Fitting a nanobody to an acidic, aromatic face of a sulfur relay protein

A binder for this target has to satisfy two kinds of chemistry at once. The surface it meets carries many acidic side chains, which call for positive charge or hydrogen bonding, and among them lie aromatic and greasy residues, which call for close, water-excluding contact. An arginine from the target sits in the same area, so positive charge is not welcome everywhere.

The target is a TusE/DsrC/DsvC family sulfur relay protein from Thermanaerosceptrum fracticalis, and the binder is a nanobody, a single antibody domain that makes contact mainly through three loops, CDR1, CDR2 and CDR3. Structures and outcomes alike were computed by a prediction model; nothing here was measured at the bench. Binder residues are numbered straight along the chain.

Target sequence: MAMARMDREGYLVDWSEWDEEVAQVLARDEGIEHLTEKHWLVISFIRNYYEDFQQIPSLRKICTHTGLNTLEIYRLFPSGPVRGPCRIAGLSSLSGC

Starting nanobody: QVQLVESGGGLVQAGDSLRLSCAASGRISGGVVIGWFRQALGKEREFVAVIVWSNGKTYYTDSVKGRFTISRDNAKNTVYLQMNSLKPEDTAVYYCARGIYLGPEALPRPEGYDYWGQGTQVTVSS

A model of the two together, with the target as the first chain:
Amino acid sequence: MAMARMDREGYLVDWSEWDEEVAQVLARDEGIEHLTEKHWLVISFIRNYYEDFQQIPSLRKICTHTGLNTLEIYRLFPSGPVRGPCRIAGLSSLSGC
Amino acid sequence: QVQLVESGGGLVQAGDSLRLSCAASGRISGGVVIGWFRQALGKEREFVAVIVWSNGKTYYTDSVKGRFTISRDNAKNTVYLQMNSLKPEDTAVYYCARGIYLGPEALPRPEGYDYWGQGTQVTVSS
């Protein structure tokens, strides 16, 4: 299986090449060795939200739809509660991460 | 808004084949899973098979491995369940379901699926 391309800053170059294995690679680069169900809840919500609205959801929207509070999301994603899962979902700073 | 419509159920003899279809309205994107569950009379809904939309990876419950095949047609937004070598214990209402990907251990759990079809009856007689 060919590996998806990352840019020099570690973002996925082509959104369409994302899959759950790419997400695990991005997660390990973020210091997350294993994506748990709670991780996936956040990541998958962001990805589906972006596909529906072409916008990254706010932290409040993430909390509301996942049922997780802000502290839980901060614990799940060390680089930031929106930026971390946004990158793992295959989005970049150009998408508003 | 997502709607799922199953078709292809019926009454067949043991050893026969059937193909179920699940037509999805609305956009299907990466991070989505679509699968099949079944519920026999008096039993709980049980996982049958699922396809991960992003890369087409499939998973099956053990009792159907080698007999059932889940597949998709991206252009038609349709998922199929090809059921070969049917047995009386396969008799159930078969439901198409859609959810978000929550990791491989969540795939067989119905709680991870938020859209369900109305179901199609499959009856396999001896």
């Amino acid at each position: 299986m060919a590996m998806a391309r990352m840019d020099r800053e570690g973002y996925l170059v082509d959104w369409s090449e994302w899959d759950e294995e790419v997400a695990q690679v991005l997660a390990r680069d973020e210091g997350i060795e294993h994506l748990t169900e709670k991780h996936w809840l956040v990541i998958s919500f962001i990805r589906n939200y972006y596909e529906d609205f072409q916008q990254i959801p706010s932290l409040r929207k993430i909390c509301t739809h996942t049922g997780l509070n802000t502290l839980e999301i901060y614990r799940l994603f060390p680089s930031g509660p929106v930026r971390g899962p946004c990158r793992i979902a295959g989005l970049s700073s150009l998408s508003g991460c | 808004q997502v709607q799922l419509v199953e078709s292809g159920g019926g009454l067949v003899q043991a050893g026969d084949s059937l193909r179920l279809s699940c037509a999805a309205s609305g956009r299907i994107s990466g991070g989505v899973v679509i699968g099949w569950f079944r519920q026999a009379l008096g039993k709980e809904r049980e996982f049958v098979a699922v396809i991960v939309w992003s890369n087409g990876k499939t998973y099956y419950t053990d009792s159907v491995k080698g007999r059932f095949t889940i597949s998709r047609d991206n252009a038609k937004n349709t998922v199929y369940l090809q059921m070969n070598s049917l047995k009386p214990e396969d008799t159930a209402v078969y439901y198409c379901a859609r959810g978000i990907y929550l990791g491989p251990e969540a795939l067989p759990r119905p709680e991870g699926y938020d859209y369900w079809g109305q179901g199609t009856q499959v009856t396999v007689s001896s």

In the starting model, CDR1 placed R27 in a salt bridge with the target's E51 and D52. In CDR2, N55 met D19 and K57 paired with E21. In CDR3, I100, Y101 and L102 covered the target's S44, W40 and L41, while R109 paired with E37. Each variant below carried two edits and was compared with the working design, the best found up to that point.

The first variant was G30S/V52I. G30, in CDR1, had only a backbone hydrogen bond to the target's E51, and V52, in CDR2, grazed E20. Predicted outcome for G30S/V52I: a gain of affinity, and the variant became the working design. S30 kept the backbone bond and added side-chain hydrogen bonds to R47 and E51, while I52 still only grazed E20. The serine's small polar group probably suited this charged pair, though the two edits were not tested apart.

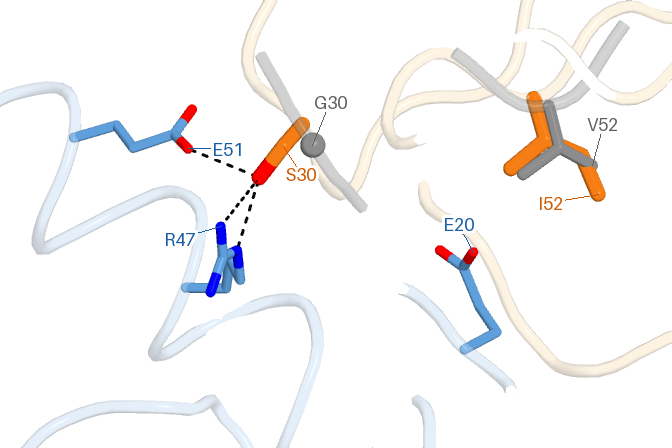
Close-up of G30S and V52I, with the old side chains gray, the new ones orange and the target's E20, R47 and E51 blue. Dashes in these pictures mark polar contacts in a single prediction; the discussion ignores those that don't recur across predictions.

The next variant, S30R/L102I, changed that new serine, with its bonds to R47 and E51, and also L102 in CDR3, which lay against the target's L41. In the event of S30R/L102I, affinity for the target would probably decrease, and by a large margin, so the working design stayed as it was. R30 came close to R47, a positive charge beside a positive charge, which may have been the main cost. I102 touched both W40 and L41, so its contacts gave no sign of harm.

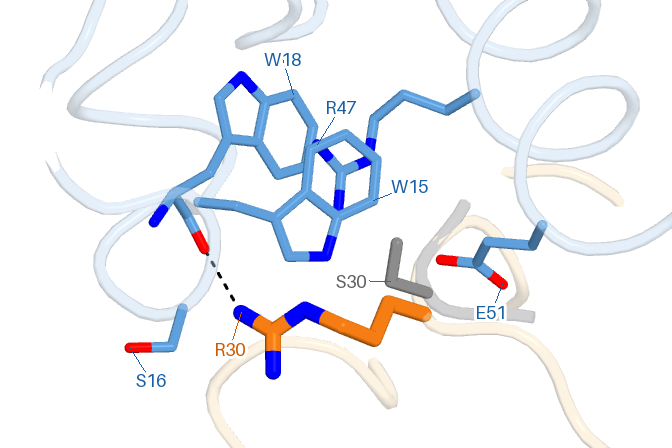
Close-up of S30R, with the target's W15, S16, W18, R47 and E51 drawn.

N55D/P110E came next. N55, in CDR2, hydrogen-bonded to the target's D19 and rested against it; P110, late in CDR3, had no steady contact with the target. Grafting N55D/P110E onto the working design was predicted to improve its grip on the target, and both edits were carried forward. The contacts do not explain this. D55 sat near D19 with like charge, and E110 still touched nothing steadily. Elsewhere, S29 gained a hydrogen bond to D52 and I100 a contact with F45.

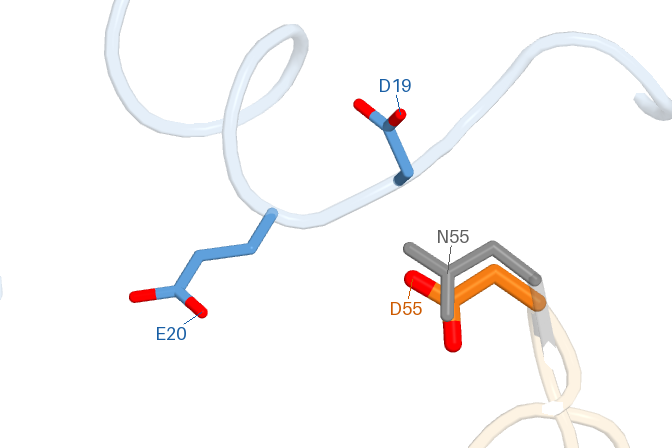
Close-up of N55D beside the target's D19 and E20.

S29W/Y101W put tryptophan at two places. S29, in CDR1, lay against the target's N48 and E51 and hydrogen-bonded to D52. Y101, in CDR3, covered W40, hydrogen-bonded to E20 and made a backbone bond to S44. Predicted outcome for S29W/Y101W: a large loss of affinity, and the variant was set aside. Both tryptophans still reached their neighbors, but I100 lost its contacts with L41 and F45. Added bulk may have disturbed the fit of the loops, though which tryptophan was responsible is unknown.

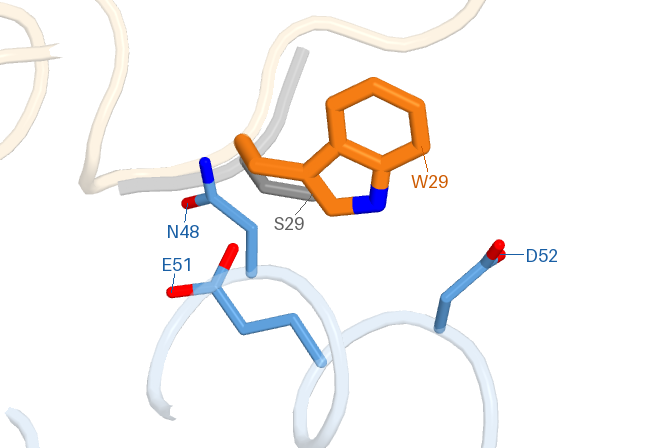
Close-up of S29W, with the target's N48, E51 and D52 drawn.

R27Q/D55N removed one charge from CDR1 and one from CDR2. R27 paired with the target's E51 and D52 and its side chain also bonded to the backbone of E51; D55 sat near D19, acid beside acid. In the event of R27Q/D55N, affinity for the target would probably stay put, so the working design was kept. Q27 had no steady contact, while N55 regained its hydrogen bond to D19. A loss at one position may have been offset by a gain at the other, but the pair cannot show this.

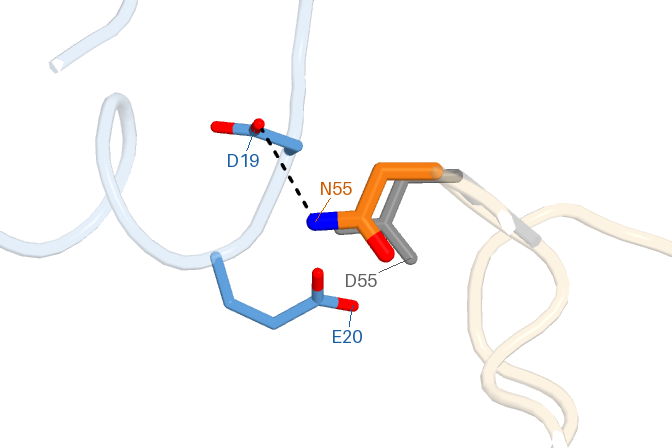
Close-up of D55N beside the target's D19 and E20.

G31R/G103I replaced two glycines. G31, in CDR1, made a backbone hydrogen bond to the target's N48, and G103, in CDR3, brushed W40. Grafting G31R/G103I onto the working design was predicted to loosen its grip on the target severely, and neither edit was kept. The model could not place this variant with confidence, so there are no new contacts to read. Glycine has no side chain, and the large groups added at both sites may simply have lacked room.

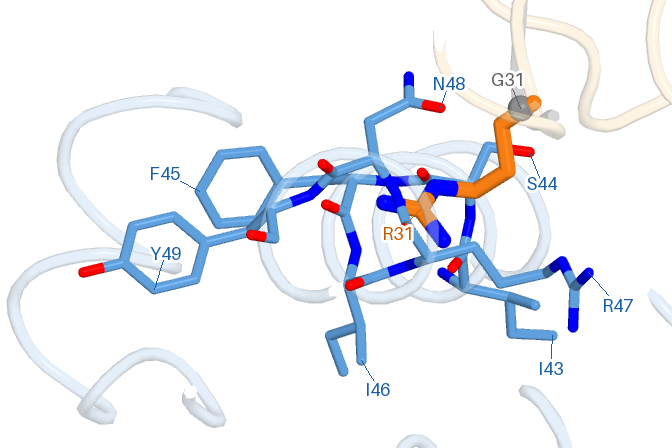
G31R laid onto the earlier design's pose, with the target's I43, S44, F45, I46, R47, N48 and Y49 drawn.

I100Y/Y101F changed two neighbors in CDR3. I100 lay against the target's L41, S44 and F45. Y101 covered W40, hydrogen-bonded to E20 and held S44 through its backbone. Predicted outcome for I100Y/Y101F: a gain of affinity, and the variant became the working design. Y100 kept all three of I100's contacts. F101 gave up the hydrogen bond to E20 but lay against both E20 and W40 and kept the backbone bond. An aromatic ring at 100 probably suited the greasy patch around L41 and F45.

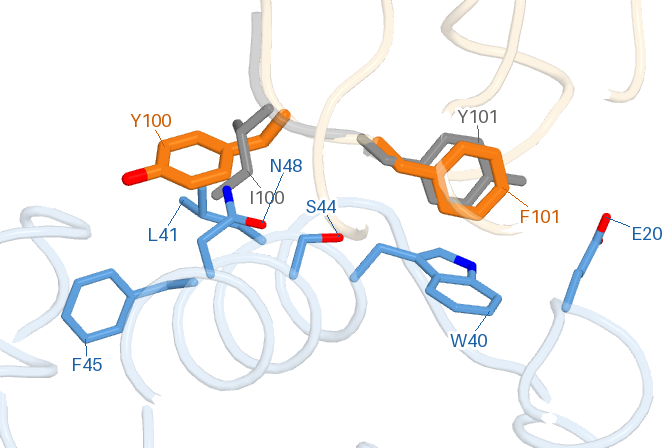
Close-up of I100Y and Y101F, with the target's E20, W40, L41, S44, F45 and N48 drawn.

D55R/L102F reversed a charge in CDR2 and enlarged a side chain in CDR3. D55 touched the target's D19 despite the like charge, and L102 lay against E37 and L41. In the event of D55R/L102F, affinity for the target would probably decrease greatly, so the working design stood. No reliable placement emerged. An arginine near D19 looks sensible by charge alone, so charge does not account for the result; the bulkier ring at 102 may have fitted poorly.

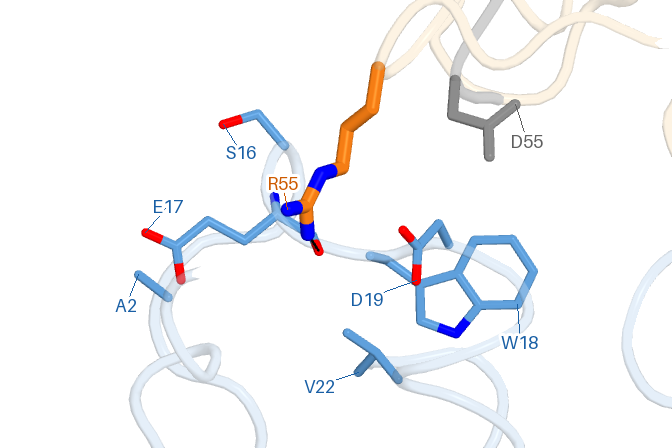
Close-up of D55R, with the target's A2, S16, E17, W18, D19 and V22 drawn.

R27Y/G31A altered CDR1 twice. R27 held the target's E51 and D52, and G31 bonded to N48 through its backbone. Grafting R27Y/G31A onto the working design was predicted to loosen its grip on the target badly, and it was not carried forward. Again the binder had no dependable position. Losing the charge at 27 is a doubtful explanation by itself, since R27Q had also removed it; even alanine's small side chain at 31 may have been unwelcome.

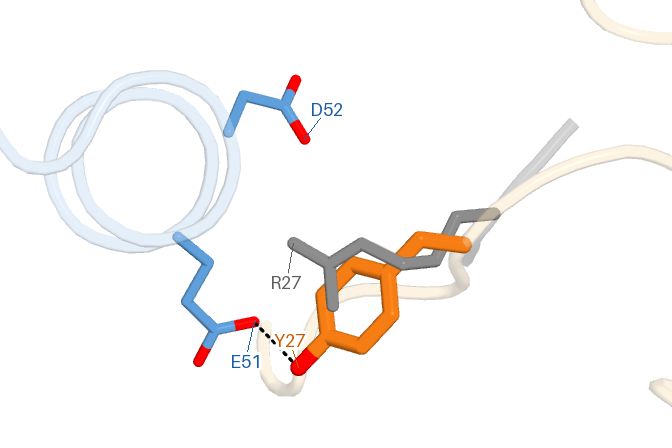
Close-up of R27Y beside the target's E51 and D52.

D55A/R109S trimmed two charged residues. D55 rested near the target's D19, and R109, in CDR3, formed a salt bridge with E37. Predicted outcome for D55A/R109S: a large loss of affinity, which left the working design in place. The modelled pose was too uncertain to list contacts. Serine carries no charge to pair with E37, which may have mattered, but the share due to D55A is unknown.

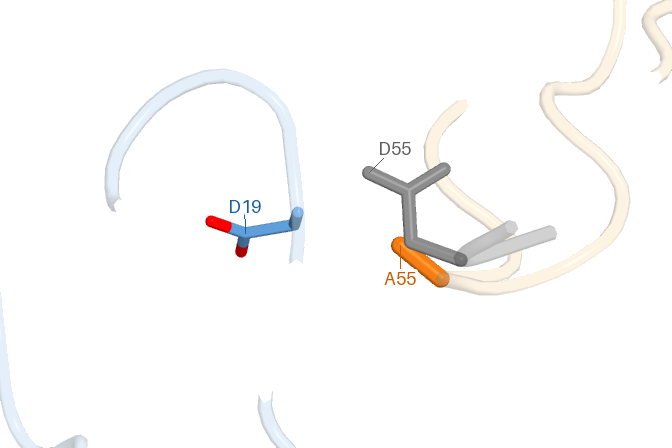
Close-up of D55A beside the target's D19.

R27L/F101L put leucine in both CDR1 and CDR3. R27 paired with the target's E51 and D52, while F101 lay against E20 and W40 and held S44 through its backbone. In the event of R27L/F101L, affinity for the target would probably decrease sharply, and the edits were dropped. The model found no trustworthy arrangement. Leucine is greasy but has no aromatic ring to set against W40, a plausible part of the cost.

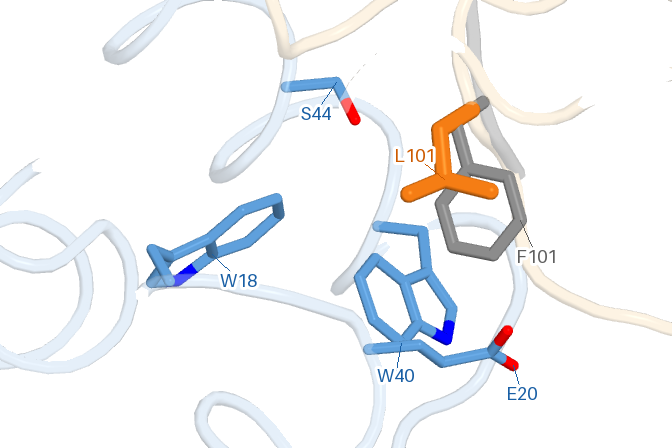
Close-up of F101L, with the target's W18, E20, W40 and S44 drawn.

L102T/R109G affected two CDR3 contacts. L102 lay against the target's E37 and L41, and R109 paired with E37. Grafting L102T/R109G onto the working design was predicted to loosen its grip on the target by a wide margin, so the design did not change. Its placement could not be resolved. Threonine is smaller and more polar than leucine, and glycine cannot form a salt bridge; either change could have contributed.

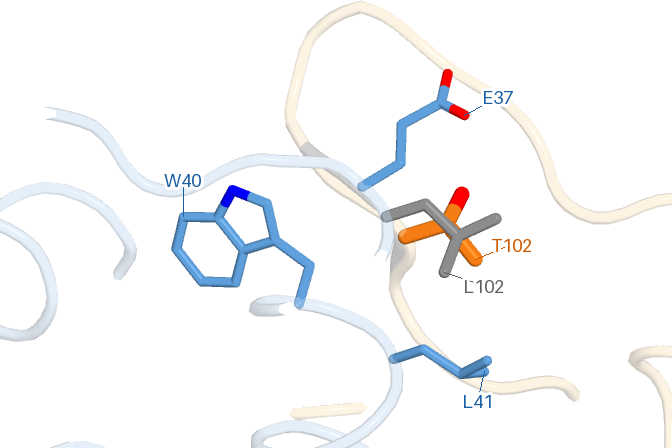
Close-up of L102T, with the target's E37, W40 and L41 drawn.

S29R/G31N brought larger polar groups into CDR1. S29 touched the target's N48 and E51 and hydrogen-bonded to D52; G31 had its backbone bond to N48. Predicted outcome for S29R/G31N: a large loss of affinity, and the working design remained. Yet R29 formed a salt bridge with D52, and N31 reached W18, S44 and R47, with hydrogen bonds to the latter two. Meanwhile R27 lost its bond to the backbone of E51, S30 its bond to R47, and S54 its contact with W18. The new contacts may have come at the expense of a better-fitting loop.

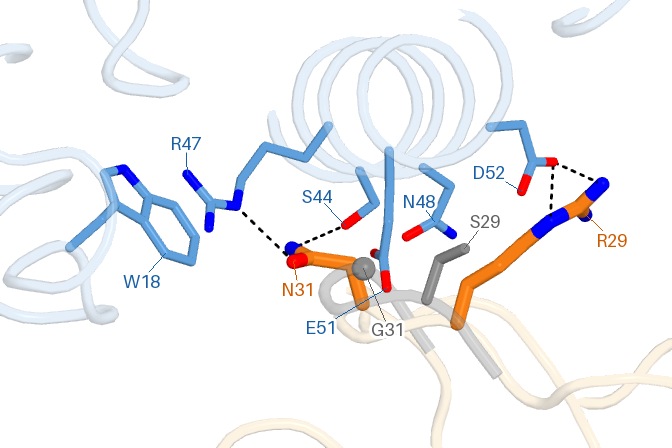
Close-up of S29R and G31N, with the target's W18, S44, R47, N48, E51 and D52 drawn.

G31D/R109Y put an acid in CDR1 and an aromatic residue in CDR3. G31 bonded to the target's N48 through its backbone, and R109 paired with E37. In the event of G31D/R109Y, affinity for the target would probably decrease, again by a large amount, and neither edit was adopted. The pose was not reliable enough to interpret. Tyrosine lacks the positive charge that had answered E37, and aspartate added a side chain where there had been none.

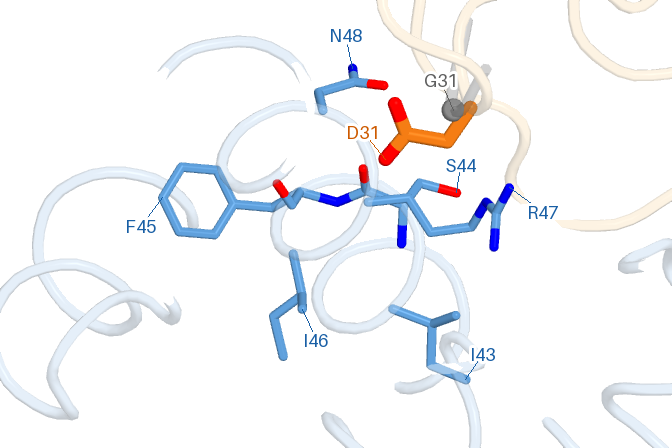
G31D laid onto the earlier design's pose, with the target's I43, S44, F45, I46, R47 and N48 drawn.

S30N/G103A made two modest enlargements. S30 hydrogen-bonded to the target's R47 and E51, and G103 skimmed W40. Grafting S30N/G103A onto the working design was predicted to loosen its grip on the target heavily, so both original residues stayed. No firm placement was obtained. Asparagine is also polar, so polarity alone cannot be the requirement at 30; its greater size may have been a problem.

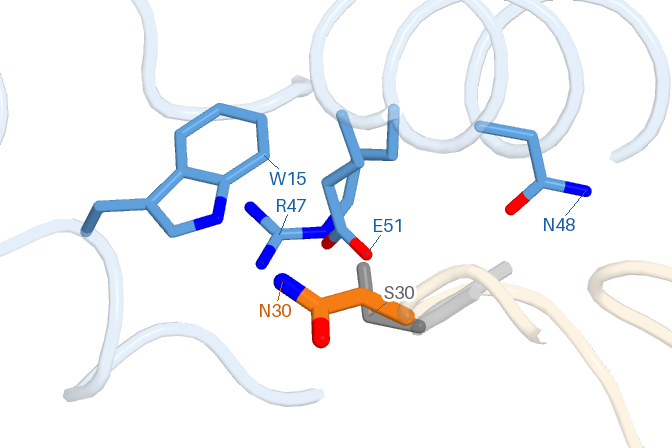
S30N laid onto the earlier design's pose, with the target's W15, R47, N48 and E51 drawn.

S54I/Y100V moved toward greasy, branched side chains. S54, in CDR2, lay against the target's W18, and Y100 covered L41, S44 and F45. Predicted outcome for S54I/Y100V: a large loss of affinity, and the working design was retained. I54 still touched W18, but V100 only skimmed S44. The smaller valine probably could not cover the patch that the tyrosine ring had reached.

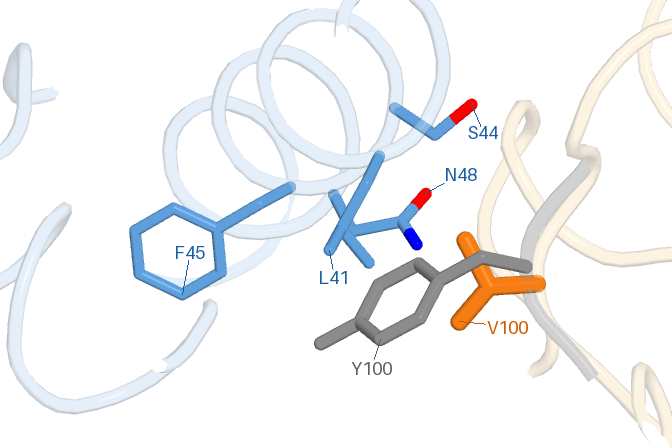
Close-up of Y100V, with the target's L41, S44, F45 and N48 drawn.

G31A/D55E added one carbon at each of two sites. G31 held the target's N48 through its backbone, and D55 lay near D19. In the event of G31A/D55E, affinity for the target would probably decrease strongly, so the design went forward without them. A31 touched S44, and Y100 gained contact with N48, but R27 lost its bond to the backbone of E51 and S29 its contacts with E51 and D52. E55 now sat near E20, another acid beside an acid. Small size increases may have been enough to shift the loops.

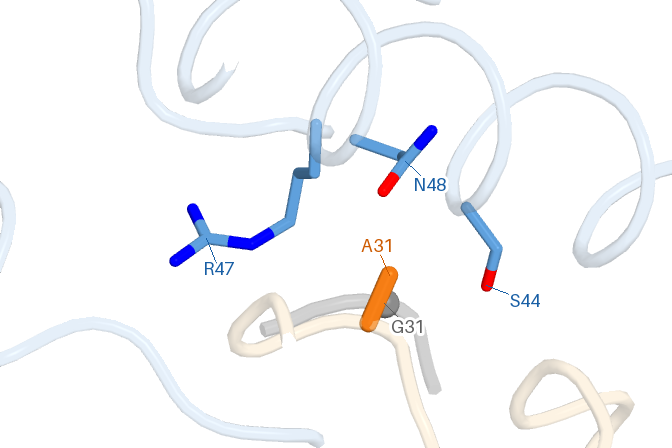
Close-up of G31A, with the target's S44, R47 and N48 drawn.

V32T/L102M paired a polar edit in CDR1 with a greasy one in CDR3. V32 merely grazed the target's N48, and L102 lay against E37 and L41. Grafting V32T/L102M onto the working design was predicted to leave its grip on the target unchanged, so the working design was kept. T32 formed a hydrogen bond to N48, and M102 touched the same residues as L102. Methionine is also greasy and flexible, which probably let it stand in for leucine.

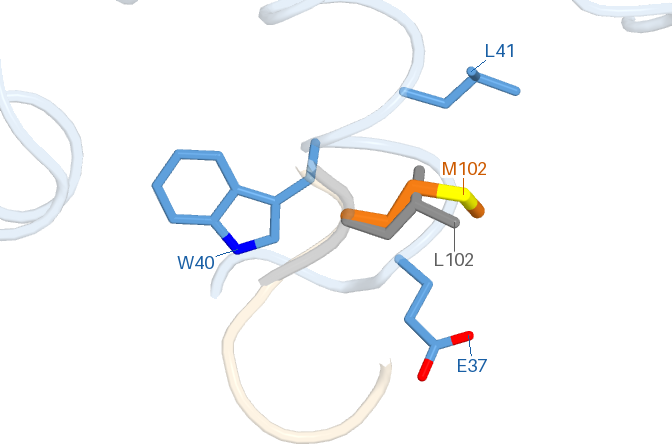
Close-up of L102M, with the target's E37, W40 and L41 drawn.

The best design overall was therefore the one reached with I100Y/Y101F, which also carried G30S, V52I, N55D and P110E. It was predicted to bind far better than the starting nanobody.

Final nanobody: QVQLVESGGGLVQAGDSLRLSCAASGRISSGVVIGWFRQALGKEREFVAVIIWSDGKTYYTDSVKGRFTISRDNAKNTVYLQMNSLKPEDTAVYYCARGYFLGPEALPREEGYDYWGQGTQVTVSS

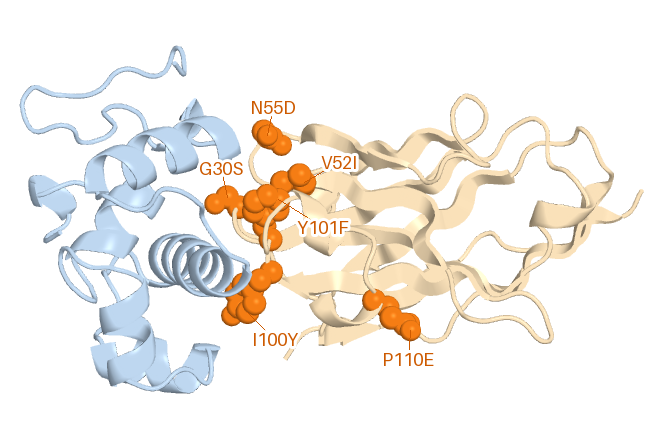
The whole final complex, with the target pale blue, the binder pale orange and the side chains that differ from the start shown as orange spheres.

What this target wants, as far as the predictions show, is a compact CDR1 over its acids and an aromatic CDR3 over its greasy patch. In CDR1, they favor small serines at 29 and 30, near N48, E51, D52 and R47, and glycine at 31: every larger residue tried at these three positions went with a large predicted loss, though always beside a second edit. Arginine at 30 is a particular risk because R47 is close. R27 pairs well with E51 and D52, yet glutamine was tolerated alongside D55N, so its charge may not be essential.

In CDR3, the predictions favor tyrosine at 100 against L41, S44 and F45, and phenylalanine at 101 against E20 and W40. Position 102 wants a flexible greasy residue, leucine or perhaps methionine. R109 is best kept to answer E37, since all its replacements came with large predicted losses, and G103 is best left alone. In CDR2, aspartate at 55 is favored but unexplained, given D19 nearby; asparagine may serve, while alanine, arginine and glutamate fared badly in company with other edits. The broader caution is to avoid bulk in the tight loops, and not to assume that a new salt bridge or hydrogen bond will repay a disturbed fit.